Designing a minibinder against a bacterial phosphohydrolase

Target, a bacterial phosphohydrolase: MYGPRFAAALEFACTQHHGQRRKGSGSPYITHPLAVASLVGDYGGDEDQAIAALLHDVMEDCDVKRSEIADRFGAQVAEIVAACTDTTEVPKPPWRPRKEAYIEHLRTQSPHIKLVVGCDKLHNAMSILRDLGRASVGEVVWTRFSADRTAVLWYYRTVAEALAHQWDHELLDELRRSVNQLG

Starting binder: DRDRDRLSEEERERAEEFLEKIENGANASDLLKYLSHPELKALVEYIEYNADGPFPFSRRDRDRDRDR

Co-folded model of the target and the binder:
Amino acid sequence: MYGPRFAAALEFACTQHHGQRRKGSGSPYITHPLAVASLVGDYGGDEDQAIAALLHDVMEDCDVKRSEIADRFGAQVAEIVAACTDTTEVPKPPWRPRKEAYIEHLRTQSPHIKLVVGCDKLHNAMSILRDLGRASVGEVVWTRFSADRTAVLWYYRTVAEALAHQWDHELLDELRRSVNQLG
Amino acid sequence: DRDRDRLSEEERERAEEFLEKIENGANASDLLKYLSHPELKALVEYIEYNADGPFPFSRRDRDRDRDR
Repeated sequence: MYGPRFAAALEFACTQHHGQRRKGSGSPYITHPLAVASLVGDYGGDEDQAIAALLHDVMEDCDVKRSEIADRFGAQVAEIVAACTDTTEVPKPPWRPRKEAYIEHLRTQSPHIKLVVGCDKLHNAMSILRDLGRASVGEVVWTRFSADRTAVLWYYRTVAEALAHQWDHELLDELRRSVNQLG
Repeated sequence: DRDRDRLSEEERERAEEFLEKIENGANASDLLKYLSHPELKALVEYIEYNADGPFPFSRRDRDRDRDR
């Protein structure tokens, strides 16, 4: 059962992402964080991990500061959200060096952090697979990324490897299976 | 299968109410307060994969790499 802390985090995330829509689909943005929180529950995550899943994009997309997350939801939640955040630099570094730096840092993160990151990447991979299977989308899905198909596949494979560094969990089996199906 | 059909209808109705509240800027968090995990999972699955609502596809993947 999801309790009052989870409800408060959902309200905060809905407020921060209000009016934000995914390009192409038009779905309310909040549906992605909610799906990641559901996966965290599937893989035995705790309340802090579920809350962090709801909030995992507010630093990147909504200019919410780590200190505000810590004040509202605690330091553990803020730490996980910060670890889910690729960069806060403006302008963003070039794509490939940026992803390489993120992956290197990810390897040494705790299993507690890795579970939330892994659920985010699993949801992303499953979403791509679903689109590949839709007649109206298919291979056109790849044109929706700023990097080419080969770079995206490299990224997903390399993240899965980084998550598996010194950690074994059933989430990783499913993530690897989904990533292998991408190509 | 009448009970299974009725349960699916309730899941659809909850998902549609959630999405309506999000569209209107209303507080949707009370709909999810005290849900069991199976209930949350069913809500998410309906939102993402059924054809009858607004776009059921998660758009984060397509925009995240471009925005980040």

All structures here are predictions, and every effect on binding is computed from them rather than measured.

1. We begin with four substitutions in the binder: I22→S in helix 1, E48→N in helix 2, and P56→F and R68→E in the tail. Together they are predicted to destabilize the complex severely. In the starting design, our template for now, I22 rests against the target's C14, P28 and I30, and E48 hydrogen-bonds to target H123, while P56 and R68 only graze the surface. The candidate cannot be placed reliably on the target. Serine may be too small and polar for that greasy patch, and asparagine too short to reach H123, but we cannot separate the four effects. The template stays.

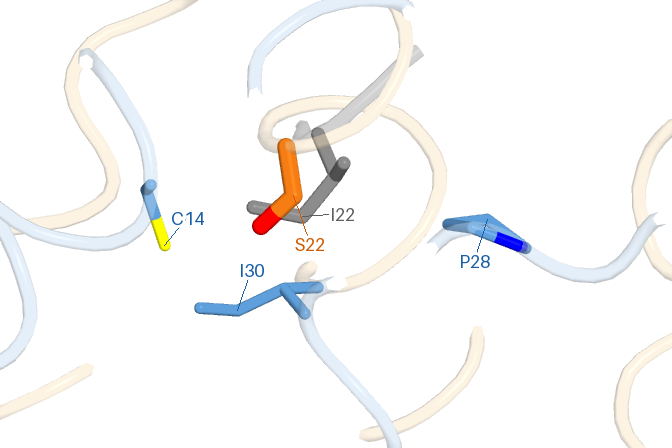
The binder's I22→S beside target C14, P28 and I30, with the old side chain in gray, the new one in orange and target residues in blue. Only one of the repeated predictions is pictured each time, with dashes for its possible hydrogen bonds; some don't hold up in repeat predictions, and the text doesn't count them.

2. R60→K exchanges one positive side chain for another in the binder's tail, and is predicted to leave binding about the same. Neither residue makes a lasting contact. The binder does shift: its F18 trades target L34 for L10, its A28 meets A7 and E11, and its I22 slips off P28 and I30. Those gains and losses may roughly cancel, and we keep the template.

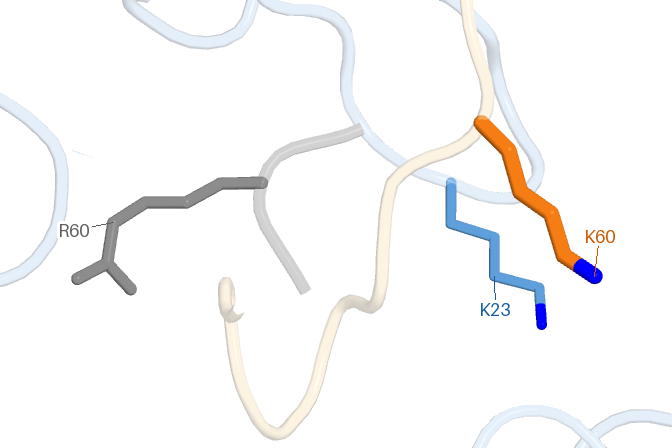
R60→K near target K23, with the old binder overlaid on the new pose.

3. V44→I adds a single carbon in the binder's helix 2. This is predicted to impair binding drastically. Valine sits against L34, A35 and S38 on a target helix, whereas with isoleucine no dependable pose emerges. The likely lesson is that the two helices meet closely here, and a longer side chain is hard to accommodate even when it is just as hydrophobic. Valine stays.

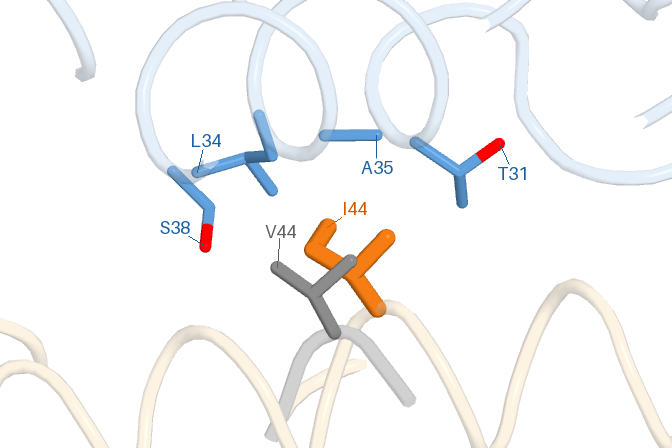
V44→I with target T31, L34, A35 and S38.

4. Next comes E23→D in the binder's helix 1, which is predicted to destabilize the complex. Glutamate forms a salt bridge with target R21. Aspartate has the same charge but is one carbon shorter, and it only brushes H18 and P28. The binder also moves, losing the backbone hydrogen bond from its Y34 to target Y2 and the contact between its L40 and target L34. Charge alone seems insufficient without the reach to deliver it, so the template retains E23.

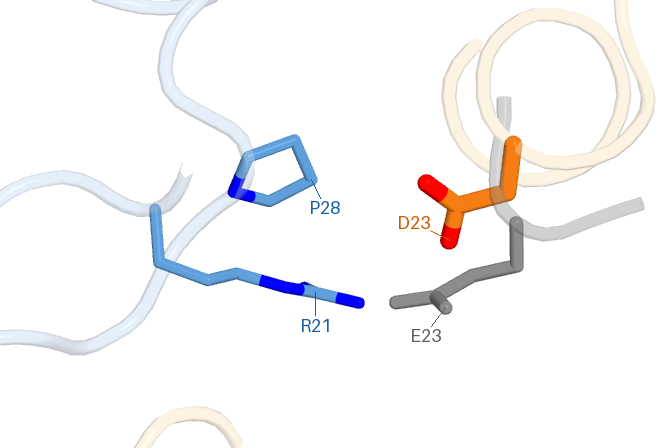
E23→D with target R21 and P28.

5. This candidate combines F18→E in helix 1, L35→M in the loop between the helices and E48→S in helix 2. The set is predicted to impair binding greatly. In the template, F18 lies on the target's I30 and L34, L35 skims Y2, and E48 bonds to H123. The candidate has no convincing bound arrangement. Putting a charge against hydrophobic side chains is usually costly, which makes F18→E a natural suspect, though the other two may contribute. None is kept.

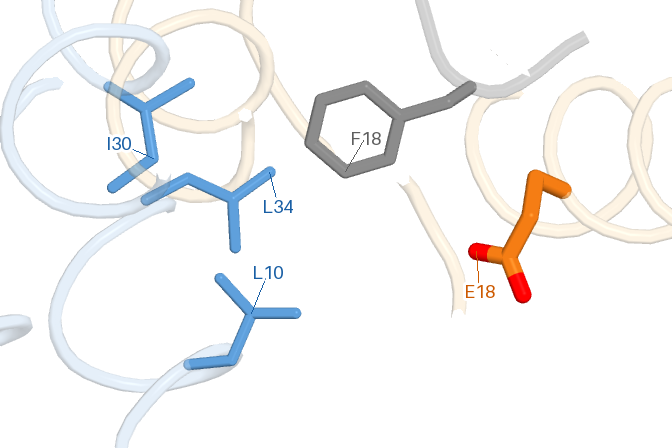
F18→E with target L10, I30 and L34, the candidate overlaid on the template's pose.

6. With I22→V, we take a carbon out of the binder's helix 1, and the change is predicted to improve binding. Isoleucine touches target C14, P28 and I30. Valine gives up C14 but holds the other two as the pose adjusts. The contacts do not explain the gain by themselves; perhaps a smaller side chain that is still hydrophobic lets the helix settle more comfortably. This candidate becomes the template.

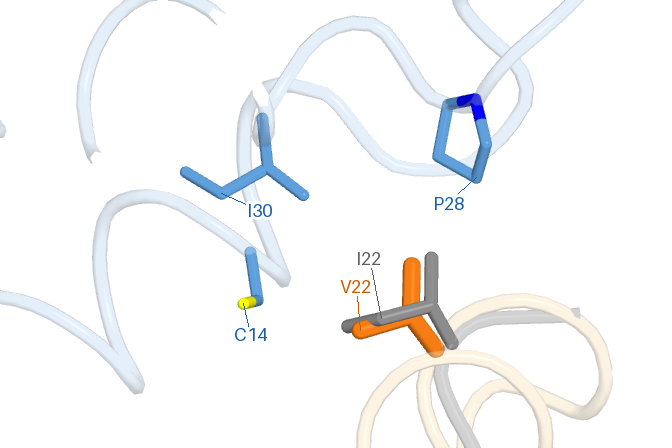
I22→V with target C14, P28 and I30.

7. Now we have A28→V in the binder's connecting loop, with R60→G and D65→Q in its tail. The trio is predicted to stabilize the complex. Alanine had no consistent partner, whereas V28 leans on target E11 and hydrogen-bonds to it through its own backbone. Position 60 remains out of contact, and position 65 moves from grazing target S146 to grazing R22, K23, Y29 and N124. In the shifted pose, binder L43 reaches target L34, while N27 loses a hydrogen bond to E11 and S29 leaves L10 and E11. V28 offers the most visible explanation, but it is not tested alone. All three enter the template.

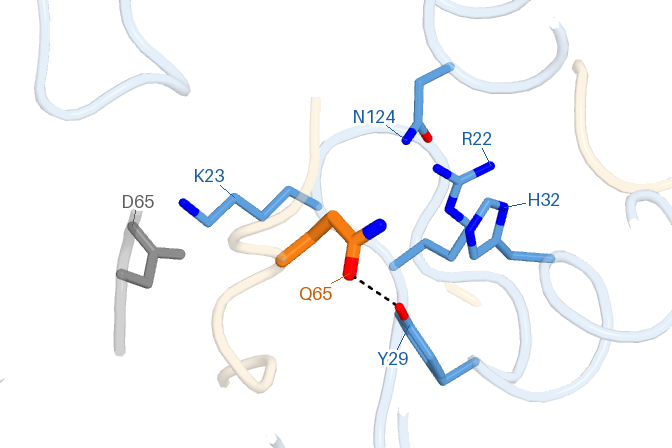
D65→Q with target R22, K23, Y29, H32 and N124, the old binder overlaid on the new pose.

8. Take L32→Y in the connecting loop, V44→I in helix 2, and R66→Y and D67→A in the tail. Together these are predicted to destabilize the complex sharply. Binder L32 lay against target L10, but the larger tyrosine only skims A7. I44 keeps valine's contacts with L34 and A35. Position 66 leaves target K92 and merely brushes R22 and K23, and position 67 loses its faint contact with F145. As the binder moves, its V28 gains target L10 and C14 and its R68 pairs with D61, but its K33 leaves P4 and its Y34 loses the backbone bond to Y2. V44→I was harmful alone and may be again, although the displaced loop is another possible cause. We discard all four.

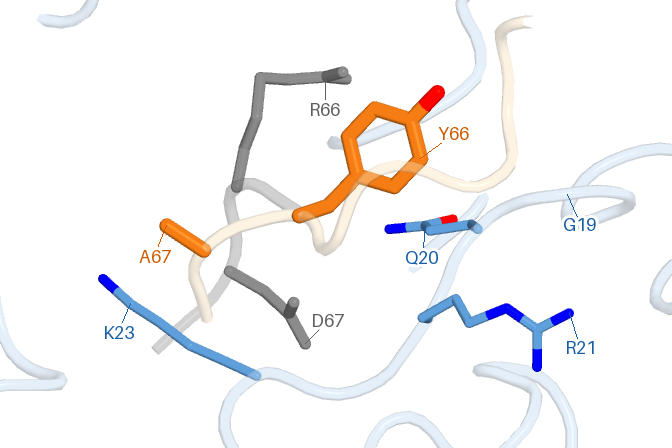
R66→Y and D67→A with target G19, Q20, R21 and K23, the old binder overlaid on the new pose.

9. We return to the binder's helix 1 with V22→S. On its own, this substitution is predicted to impair binding severely. Valine covers target P28 and I30, and the serine version finds no reliable placement. So candidate 6 probably does not mean that smaller is always better: the patch appears to need nonpolar bulk, which a small hydroxyl-bearing side chain cannot supply. The serine could also account for candidate 1. V22 remains.

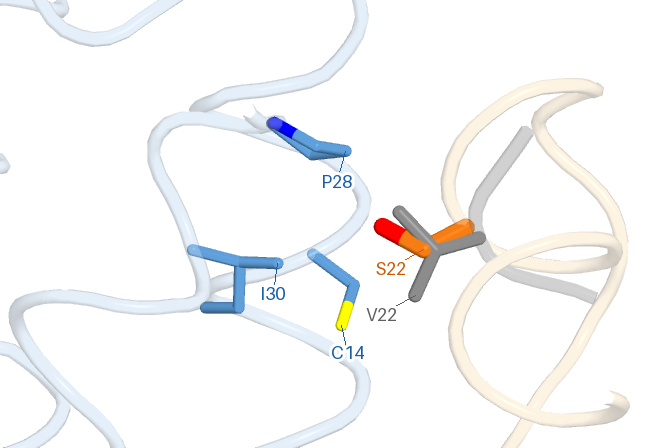
V22→S with target C14, P28 and I30.

10. Here V22→L in helix 1 comes with Y34→L in the connecting loop and S58→L and R62→G in the tail. The combination is predicted to destabilize the complex heavily. In the template, V22 sits on target P28 and I30, and Y34 rests on P4 while bonding to the backbone of Y2. S58 just grazes G26, and R62 has no stable partner. The candidate yields no trustworthy pose. Leucine may be the wrong shape at 22, or the loop may miss its aromatic ring at 34; we cannot tell. The template is unchanged.

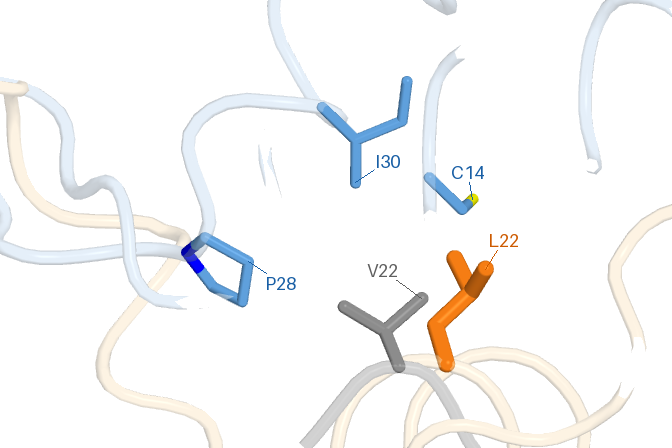
V22→L with target C14, P28 and I30, the candidate overlaid on the template's pose.

11. This candidate has S29→E in the connecting loop and D63→F, R66→Y and R68→Y in the tail, where position 63 lies in a short strand. These substitutions are predicted to improve binding. E29 extends serine's contact with target A7 to A8 and E11. F63 lies against R21 and K23, where aspartate had no steady hold. Position 66 leaves K92 and nestles among R22, N124, S127, I128, R144 and F145, with a backbone hydrogen bond to R144. Position 68 swaps a backbone bond to K121 for one to R98, and rests on K92 and S146. The pose shifts, bringing binder F55 onto target G26, S27 and P28.

This part of the target is rich in arginine and lysine. Aromatic rings can lie along those long side chains, and removing two binder arginines may also ease repulsion. Yet R66→Y made only glancing contact in candidate 8, so its fit seems to depend on the accompanying changes. No single substitution gets the credit, and all four join the template.

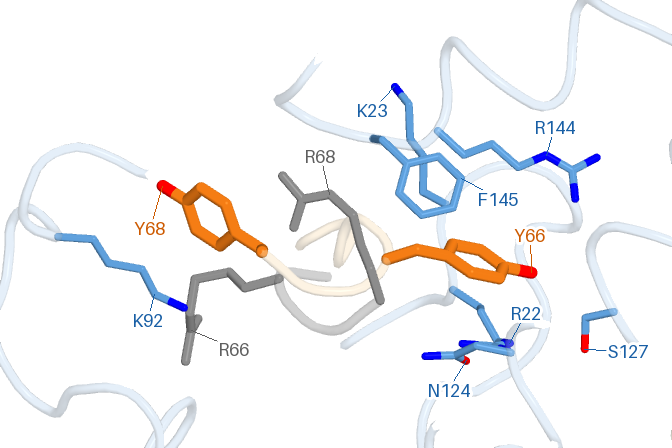
R66→Y and R68→Y with target R22, K23, K92, N124, S127, R144 and F145, the old binder overlaid on the new pose.

12. H37→L, in the binder's helix 2, is predicted to impair binding profoundly. Histidine hydrogen-bonds to target Y2 and D42, and also fits against S38 and G41. With leucine, the complex has no credible pose. Leucine is similar in size, but its side chain cannot form hydrogen bonds, which suggests that this site needs polar partners satisfied as well as space filled. We keep histidine.

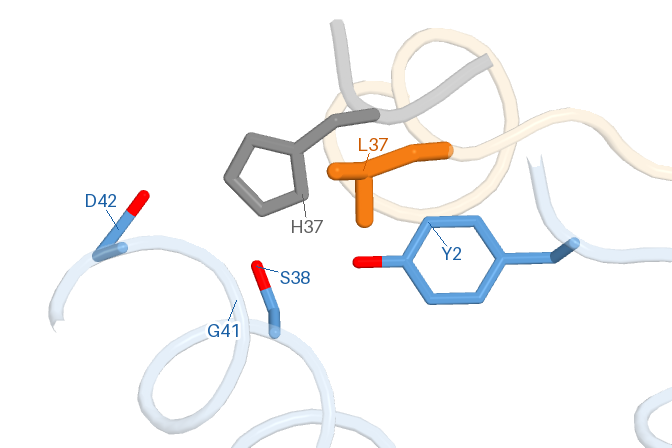
H37→L with target Y2, S38, G41 and D42, the candidate overlaid on the template's pose.

13. Lengthening an acid in the connecting loop, D30→E, is predicted to have little effect on the complex. Neither side chain engages the target consistently, which probably explains the tolerance. Elsewhere, binder E48 gains a salt bridge to target R130, without an evident benefit. The template keeps D30.

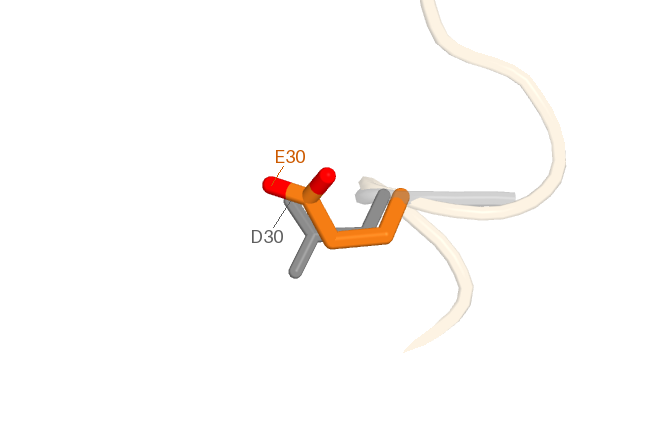
D30→E, with no target residue close enough to be drawn.

14. For P56→V in the binder's tail, predicted binding is essentially unchanged. Proline's backbone accepts a hydrogen bond from target R21, while valine has no persistent contact. Binder D61 also leaves target G19, and binder Y66 leaves I128. These contacts may be dispensable while the rest of the tail holds, but the substitution brings no advantage and is dropped.

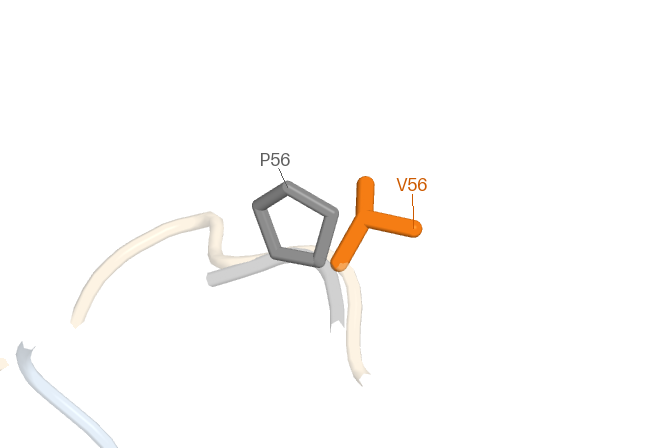
P56→V, with no target residue near enough to show.

15. Consider V28→F and L35→V in the connecting loop, I47→W in helix 2 and F55→T in the tail. This group is predicted to destabilize the complex drastically. Each position touches the target in the template: V28 at E11, L35 at Y2, I47 at T31, and F55 along G26, S27 and P28. The candidate cannot be positioned with confidence. The big rings at 28 and 47 might crowd the target, while the smaller residues at 35 and 55 might leave gaps. The cause is unresolved, and the template stands.

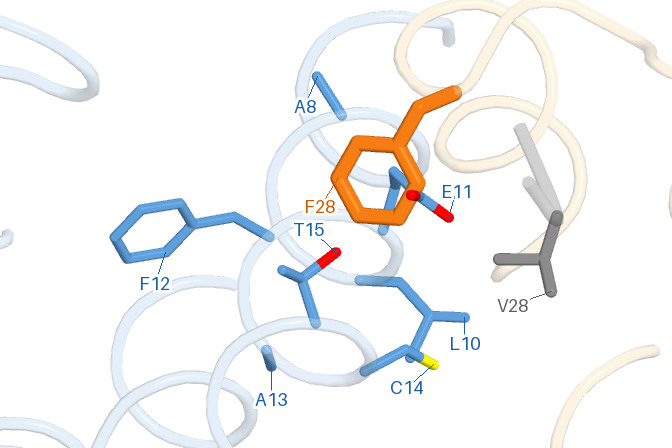
V28→F with target A8 and L10 through T15, the candidate overlaid on the template's pose.

16. R62→Y, in the binder's short strand, is predicted neither to improve nor to impair binding appreciably. R62 makes backbone hydrogen bonds with target G19 and R21 and lies against Q20; tyrosine keeps no regular contact. Binder D61 also loses target G19, Q65 loses S146, and Y66 loses its backbone bond to R144. The contacts do not explain why so much loss costs so little. Arginine stays.

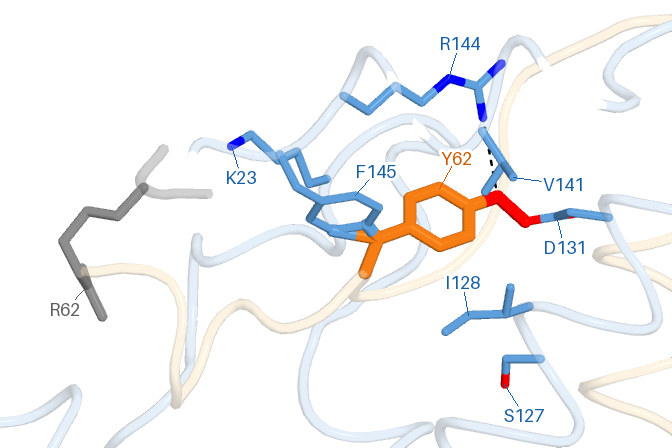
R62→Y with target K23, S127, I128, D131, V141, R144 and F145, the old binder overlaid on the new pose.

The best design overall is candidate 11, carrying I22→V, A28→V, S29→E, R60→G, D63→F, D65→Q, R66→Y and R68→Y. It is predicted to bind far better than the starting design, and its interface is modelled with confidence.

Final binder: DRDRDRLSEEERERAEEFLEKVENGANVEDLLKYLSHPELKALVEYIEYNADGPFPFSRGDRFRQYDY

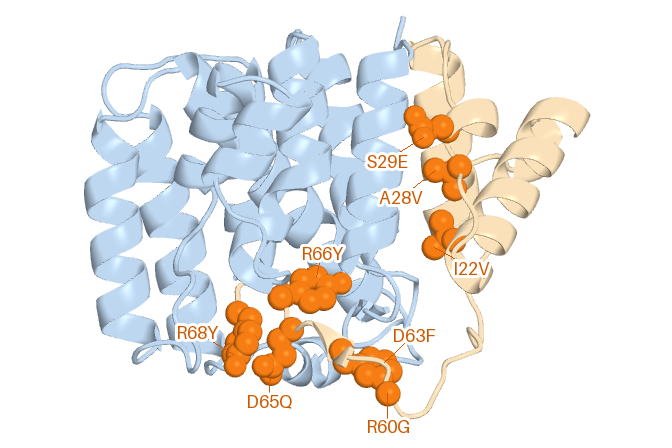
The whole final complex, with the target in pale blue, the binder in pale orange and the side chains that differ from the start as orange spheres.

So what does this target want? The predictions favor closely fitted hydrophobic side chains on the binder's helices: valine at 22 against target P28 and I30, and valine at 44 against L34, A35 and S38. Binder F18, L40, L43 and I47 complete that surface, though none is tested alone. Beside it, they favor a hydrogen-bonding histidine at 37 for target Y2 and D42, and an acid at 23 long enough to reach R21.

The favored design also holds its connecting loop against the target, with V28 at E11 and the backbone of Y34 and L35 at Y2. Its tail lays aromatic rings at 63, 66 and 68 along the target's arginines and lysines, while binder R64 pairs with target D57 and D61, and binder D67 with K121. The evidence for these features comes from grouped substitutions or from the modelled structure alone. Positions 30, 56, 60 and 62 tolerate the single changes tried. What the predictions warn against is serine at 22, a shortened acid at 23, a purely hydrophobic side chain at 37, and even one extra carbon at 44.